User: The target is the ribosomal silencing factor RsfS from Gammaproteobacteria: MTTDQLLQIVLLALDDGKGKDIKVIDVRKKTGIADFMVIASGTSERHVRSLADHVIEEAKNNEVQPLGVEGQGGGEWVLVDLGDVIVHVMKPQTREFYQLEKFWQADYSPLYAVAGAAR

The starting design is a 76-residue minibinder: PEEILETVEKMLEPFNGFPKGPARRLMRRLKEVTEEMLRELRRRGSGSREDRELDEAYREAIELFERMIKQIEARQ

The two are predicted to dock like this:
Amino acid sequence: MTTDQLLQIVLLALDDGKGKDIKVIDVRKKTGIADFMVIASGTSERHVRSLADHVIEEAKNNEVQPLGVEGQGGGEWVLVDLGDVIVHVMKPQTREFYQLEKFWQADYSPLYAVAGAAR
Amino acid sequence: PEEILETVEKMLEPFNGFPKGPARRLMRRLKEVTEEMLRELRRRGSGSREDRELDEAYREAIELFERMIKQIEARQ
Repeated sequence: MTTDQLLQIVLLALDDGKGKDIKVIDVRKKTGIADFMVIASGTSERHVRSLADHVIEEAKNNEVQPLGVEGQGGGEWVLVDLGDVIVHVMKPQTREFYQLEKFWQADYSPLYAVAGAAR
Repeated sequence: PEEILETVEKMLEPFNGFPKGPARRLMRRLKEVTEEMLRELRRRGSGSREDRELDEAYREAIELFERMIKQIEARQ
């Protein structure tokens, strides 16, 4: 399965669950931890958990096991780690508070000086 | 090499405010990437002074990530 196929599975799962303000951030050249960060909002703690559960279910249905899931017991921020794609499902207020979208767009290139030479 | 540690310190600043779960997951991924950079350096390096300084900077960054992960794990 390609990263683009995984990204599409995630986006369809979020859209099907009526996730709000879905954003895709290409982080391949920004940080080495993933290829994409996907951020979506749920309207309530229950909706946030439901969206995250749906993403997990669809990934598993496509033979992708999550490497980890964080915050599932809450409902403010659930992180689903799918390897090449990391999914963040958050309430709108929490999303605004942490400004996660801005954080991952910063320049961390000094940390990856060796990798830059390799690619 | 001093830029690596400065970059790591800047990168870690927002994590003080993140919830335990997301902070831990993201920090472990950052540590893993830094460990890969060190392995690449050791595979391709010439043993020059610059390479030894980079090696030390990456090791120090990894130790910082490890300390931060322990602190995150200790959060209530």

Where do they meet?

Model: All structures and binding effects here are computed, not measured. The binder's first helix lies along target Phe103, Tyr108 and Leu111, and the following loop covers target Trp77 and Tyr98. Its second helix runs from target Glu70 and Asp81, past Ile33, to Tyr112 through Ala115. Its third helix reaches target Leu111 and Val114.

User: Would L30F with M37Q count as affinity maturation?

Model: Yes, predicted affinity improves, making this variant the baseline, the best design so far. In helix 2, binder Phe30 keeps leucine's contact with target Ile33 and adds Thr31, Phe103 and Trp104. Binder Gln37 packs much like methionine but also hydrogen-bonds to the target backbone at Val114 and Ala115. Either mutation could explain the gain.

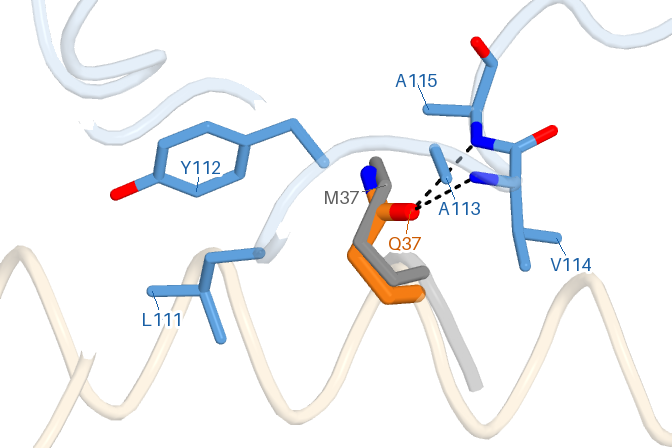
M37Q beside target Leu111 through Ala115, with the old side chain gray, the new one orange and target residues blue. Each close-up shows one of several predicted models, with close polar atoms joined by dashes; the discussion ignores those that don't recur across predictions.

User: Do R24S and R29E make the binder stickier?

Model: No, it is predicted to be far less sticky. Binder Arg24 and Arg29 form salt bridges with target Glu70 and Asp81, respectively. Removing both and adding an acid probably suits this acidic patch poorly, though the variant cannot be placed reliably.

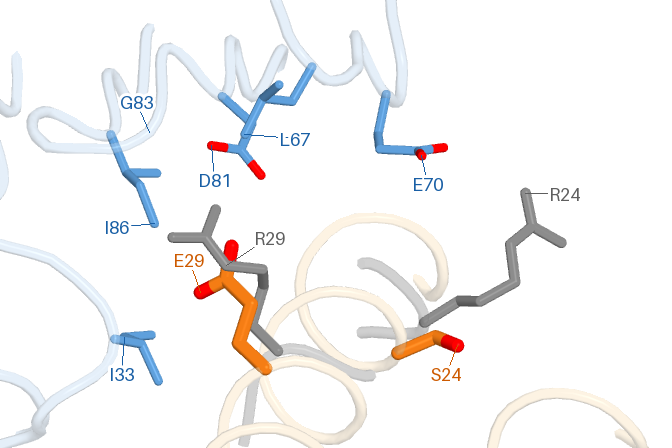
R29E and R24S laid onto the earlier pose, near target Ile33, Glu70 and Asp81.

User: What does R29A alone do to binding?

Model: Predicted binding becomes much weaker. Besides pairing with target Asp81, binder Arg29 rests on target Ile33 and hydrogen-bonds to the backbone of Ile33 and Gly83. The new pose is uncertain, but alanine lacks the reach and charge for that role.

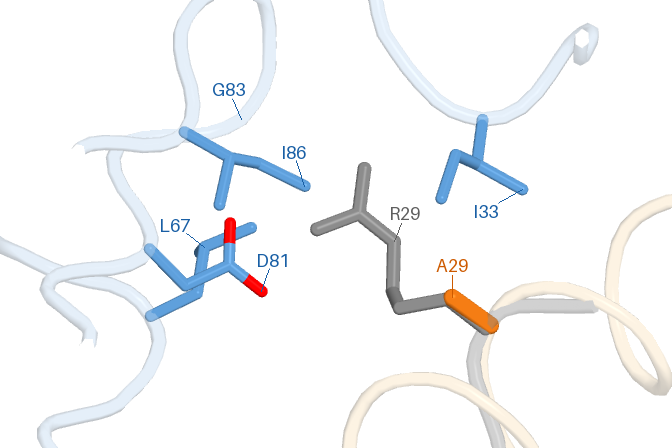
R29A laid onto the earlier pose, near target Ile33, Asp81 and Gly83.

User: Would P19Y bind more weakly than the baseline, or more strongly?

Model: Much more weakly, the prediction says. Pro19 in the binder's loop sits against target Trp77 and Tyr98. Tyrosine may be too bulky or may unsettle the loop, but there is no trustworthy pose to confirm either idea.

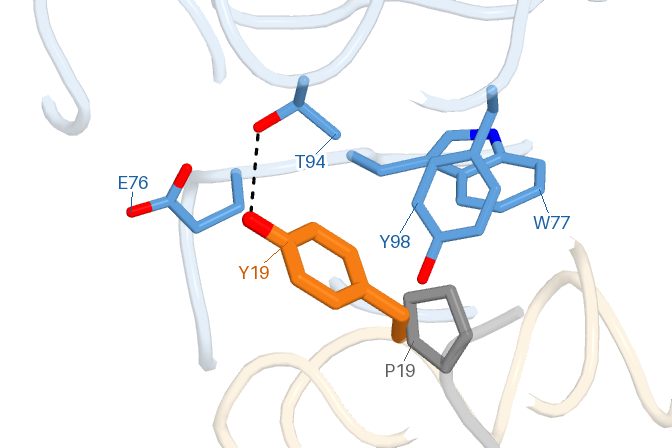
P19Y near target Trp77 and Tyr98.

User: Is P22L tolerated without loss of affinity?

Model: No, computed affinity drops sharply. Binder Pro22, early in helix 2, touches target Trp77. Leucine also reaches target Glu70 and Leu79, while binder Met11 loses target Phe103. Proline's compact, rigid shape may matter more than added contact.

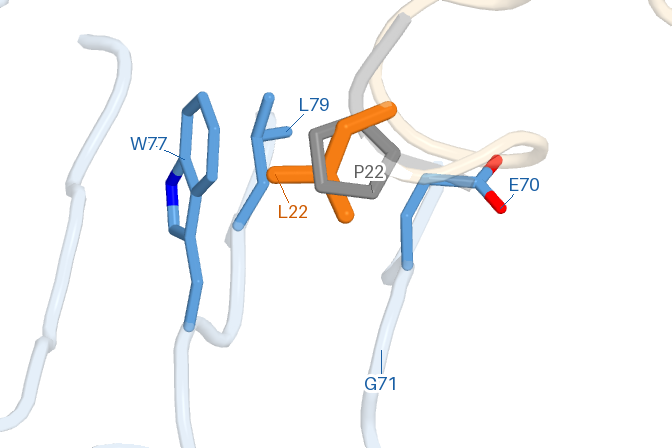
P22L near target Glu70, Trp77 and Leu79.

User: I'm worried R25K might wreck binding. Should I be?

Model: Yes, binding is predicted to worsen. In helix 2, binder Arg25 forms salt bridges with target Glu70 and Asp81 and covers Gly68 and Leu79. Lysine touches both acids but bridges only to Asp81 and uncovers the other two residues, so charge alone seems insufficient.

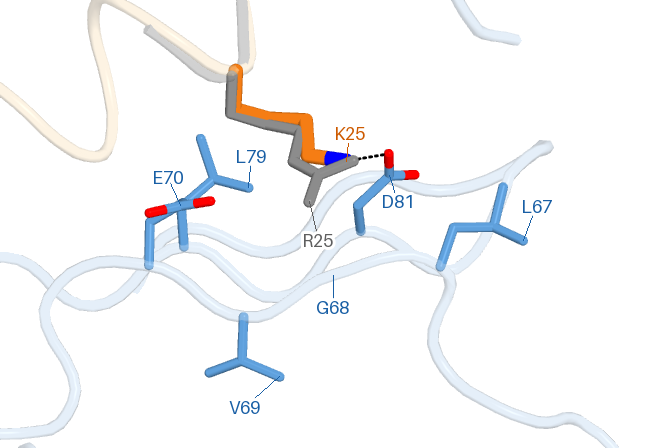
R25K near target Gly68, Glu70, Leu79 and Asp81.

User: Would G17K, R25Y and E36R together mature affinity?

Model: Yes, modelled affinity rises, and this becomes the baseline. Binder Tyr25 covers the same patch as arginine, trading the salt bridges for a hydrogen bond to target Asp81. Binder Lys17, ending helix 1, turns a glancing contact with target Tyr98 into packing and a backbone hydrogen bond. Binder Arg36 grazes target Gly32, Ala118 and Arg119, where glutamate had no steady partner. Their contributions cannot be separated.

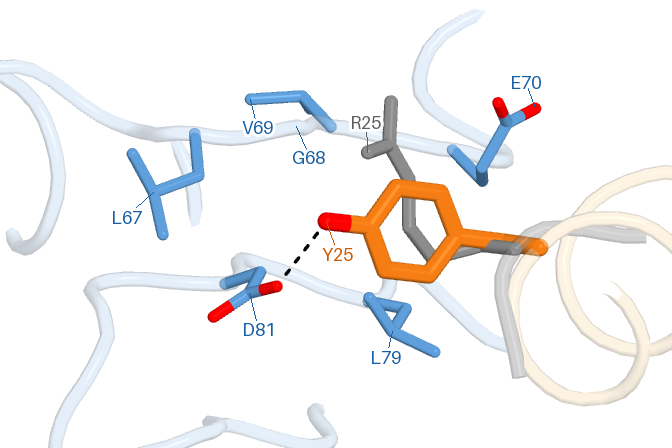
R25Y near target Gly68, Glu70, Leu79 and Asp81.

User: Is the binder stickier with P22I and Y25M?

Model: No, it is expected to be less sticky. Binder Ile22 adds contact with target Leu79, but binder Met25 gives up the hydrogen bond to target Asp81. The binder's first helix also loses its packing against target Leu111, which may contribute.

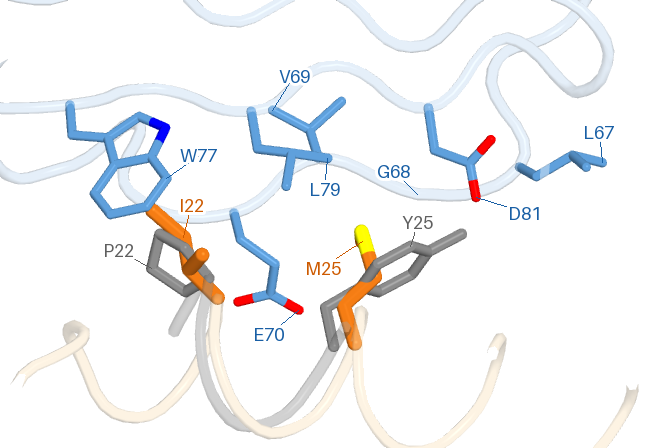
Y25M and P22I near target Glu70, Trp77, Leu79 and Asp81.

User: What consequence does V33A have?

Model: Predicted binding becomes stronger, and the mutation joins the baseline. In helix 2, binder Ala33 keeps valine's contact with target Tyr112 but leaves Gly32, whose backbone now hydrogen-bonds to binder Arg36. The smaller side chain may let the helix settle better against this target loop.

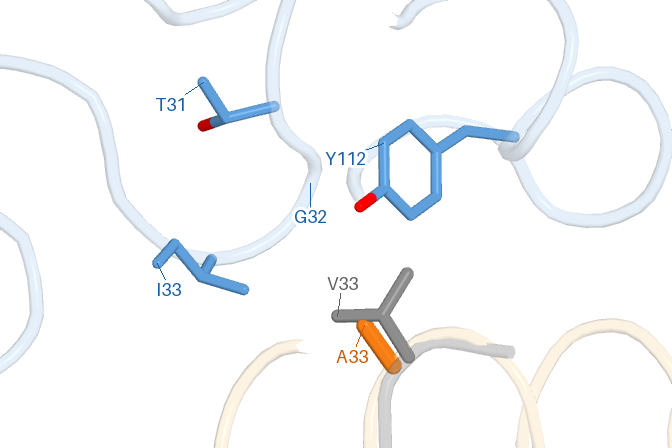
V33A near target Gly32, Ile33 and Tyr112.

User: Would P22I with Y25T be weaker or stronger than that?

Model: Weaker, by the prediction. Binder Ile22 again reaches target Leu79. Binder Thr25 hydrogen-bonds to target Glu70 but loses tyrosine's broad packing and its bond to target Asp81. Threonine may be too short, though replacing the proline could also be responsible.

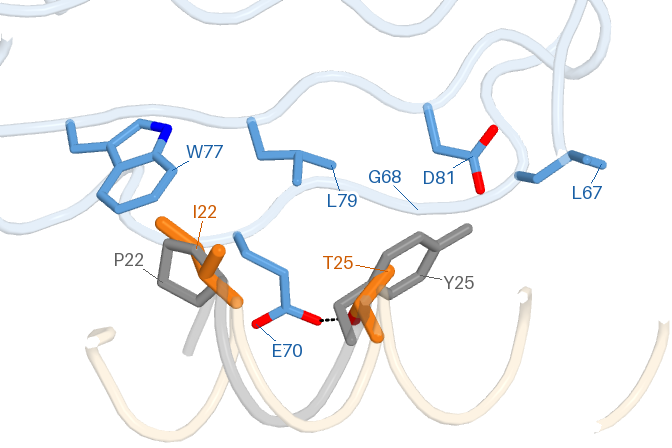
Y25T and P22I near target Glu70, Trp77, Leu79 and Asp81.

User: Are K17G, A33V and Q37M tolerated together?

Model: No, much of the predicted affinity is lost. All three restore starting residues. Binder Gly17 stops packing against target Tyr98, and binder Met37 loses the hydrogen bonds to the target backbone from Val114 to Gly116. Binder Val33 returns to target Gly32, and binder Arg36 loses its bond there.

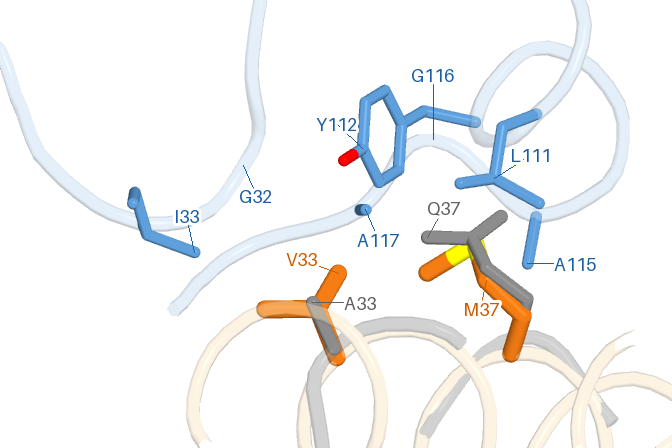
Q37M and A33V near target Gly32, Ile33, Tyr112 and Ala115.

User: Should I worry about combining P14G, Y25L and F30E?

Model: No, computed binding is about the same, and the baseline stays. Binder Leu25 covers tyrosine's patch without the hydrogen bond. Binder Glu30 trades packing against target Phe103 and Trp104 for hydrogen bonds to Thr31 and Tyr112. In helix 1, binder Gly14 only brushes target Phe103, where proline packed, while binder Phe15 gains target Trp104. Gains and losses may cancel.

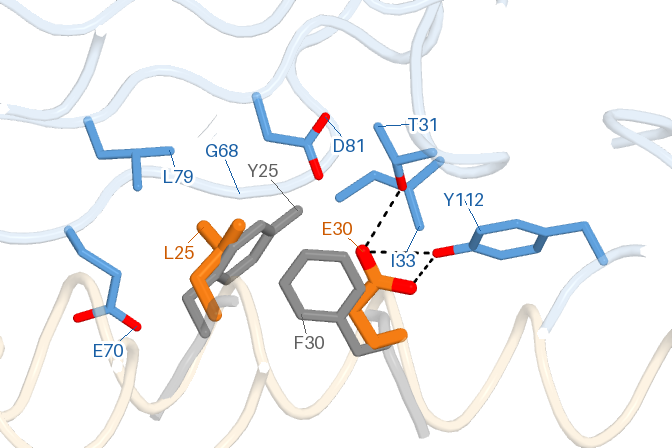
Y25L and F30E near target Thr31, Ile33, Leu79 and Tyr112.

User: Would T7A, P22I and Y25T be an affinity-maturing set?

Model: No, they erode predicted affinity severely. Binder Ile22 and Thr25 make the same contacts as in the earlier pair, while binder Ala7 in helix 1 keeps little of threonine's contact with target Tyr108. The pair alone costs less, suggesting that Thr7 is useful.

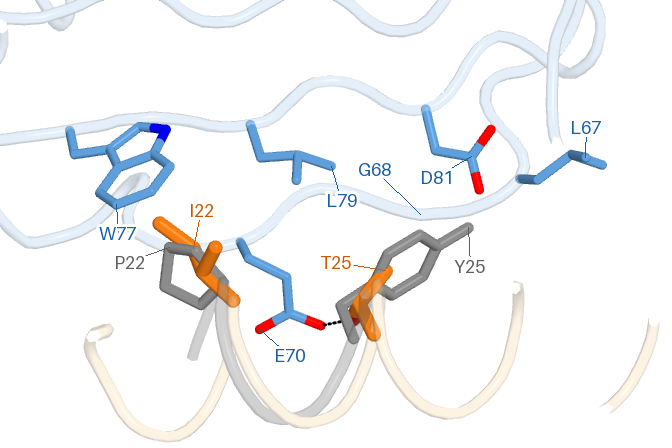
Y25T and P22I beside target Gly68, Glu70, Trp77 and Leu79.

User: Do Y25M, F30E and Q37E make it stickier?

Model: No, it is modelled as far less sticky. Binder Met25 loses target Gly68 and the bond to Asp81, and binder Glu30 again leaves target Phe103 and Trp104. Binder Glu37 actually extends the backbone bonding to target Ala113, so contacts alone explain the drop poorly. Partly burying two acids may be costly.

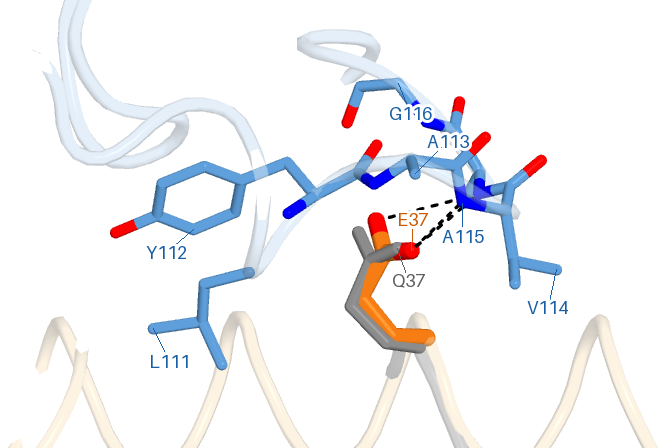
Q37E beside target Leu111 through Gly116.

User: What happens to binding with R29E and T34Y?

Model: It is predicted to become much weaker. Binder Glu29 still touches target Ile33 but loses the backbone bond there, and faces target Asp81 with a like charge instead of a salt bridge. Binder Tyr34 in helix 2 packs against target Leu111 and Tyr112, where threonine hardly reached, but apparently cannot compensate.

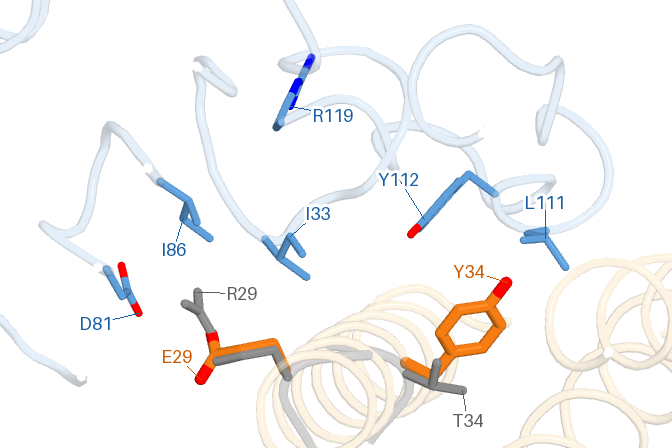
R29E and T34Y near target Ile33, Asp81, Leu111 and Tyr112.

User: Would the R24H variant bind more weakly or more strongly?

Model: Probably neither, as predicted binding is roughly equal, and the baseline stays. Binder His24 loses the salt bridge to target Glu70 and finds no lasting partner, so that bridge appears dispensable.

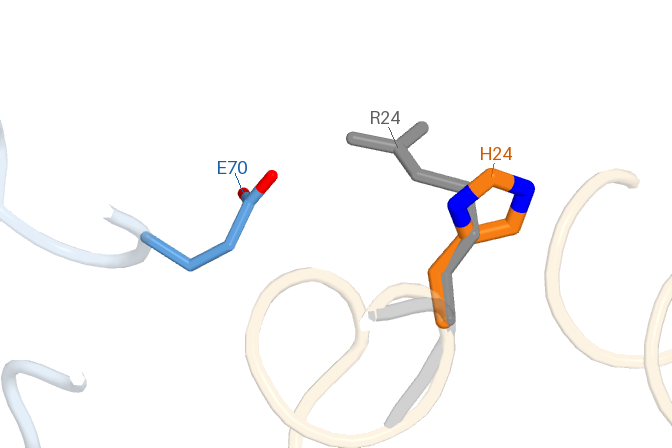
R24H near target Glu70.

User: Can the binder take T7E, F30E and Q37M without losing affinity?

Model: No, expected affinity falls steeply. Binder Glu7 keeps target Tyr108 and adds Pro110. Binder Glu30 bonds to target Thr31 but loses the aromatic packing, and binder Met37 loses glutamine's backbone bonds, touching only target Ala115. Those losses are plausible causes, though none is isolated.

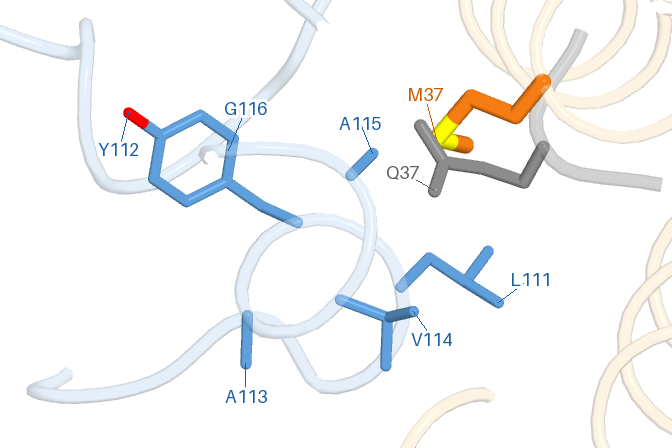
Q37M beside target Leu111 through Gly116.

User: Which design is best overall?

Model: The one carrying G17K, R25Y, L30F, V33A, E36R and M37Q is predicted to bind far better than the start, with a confidently modelled interface. Its sequence is: PEEILETVEKMLEPFNKFPKGPARYLMRRFKEATERQLRELRRRGSGSREDRELDEAYREAIELFERMIKQIEARQ

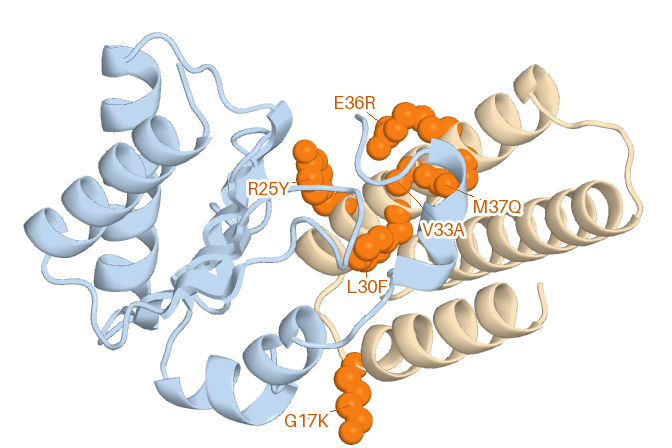
The final complex, with the target pale blue, the binder pale orange and side chains that differ from the start as orange spheres.

User: What does this target want from a binder?

Model: The predictions favor arginine at binder position 29, pairing with target Asp81 while holding the Ile33 backbone. They favor binder Pro19 and Pro22 against target Trp77, and a small residue at binder position 33 beside target Gly32 and Tyr112.

With less certainty, because the mutations mostly come in groups, they favor a side chain at binder position 25 that covers target Gly68, Glu70, Leu79 and Asp81, such as tyrosine or perhaps leucine. The same caution applies to binder Gln37 bonding to the target backbone from Val114 to Gly116, Thr7 against target Tyr108, and Lys17 against target Tyr98. Binder Phe30 suits target Phe103 and Trp104, although glutamate is tolerated there in one combination.

On the binder, the predictions argue against alanine or an acid at 29, larger replacements for the prolines at 19 and 22, and lysine at 25. Every variant that replaces binder Gln37 also fares far worse, though always alongside other mutations.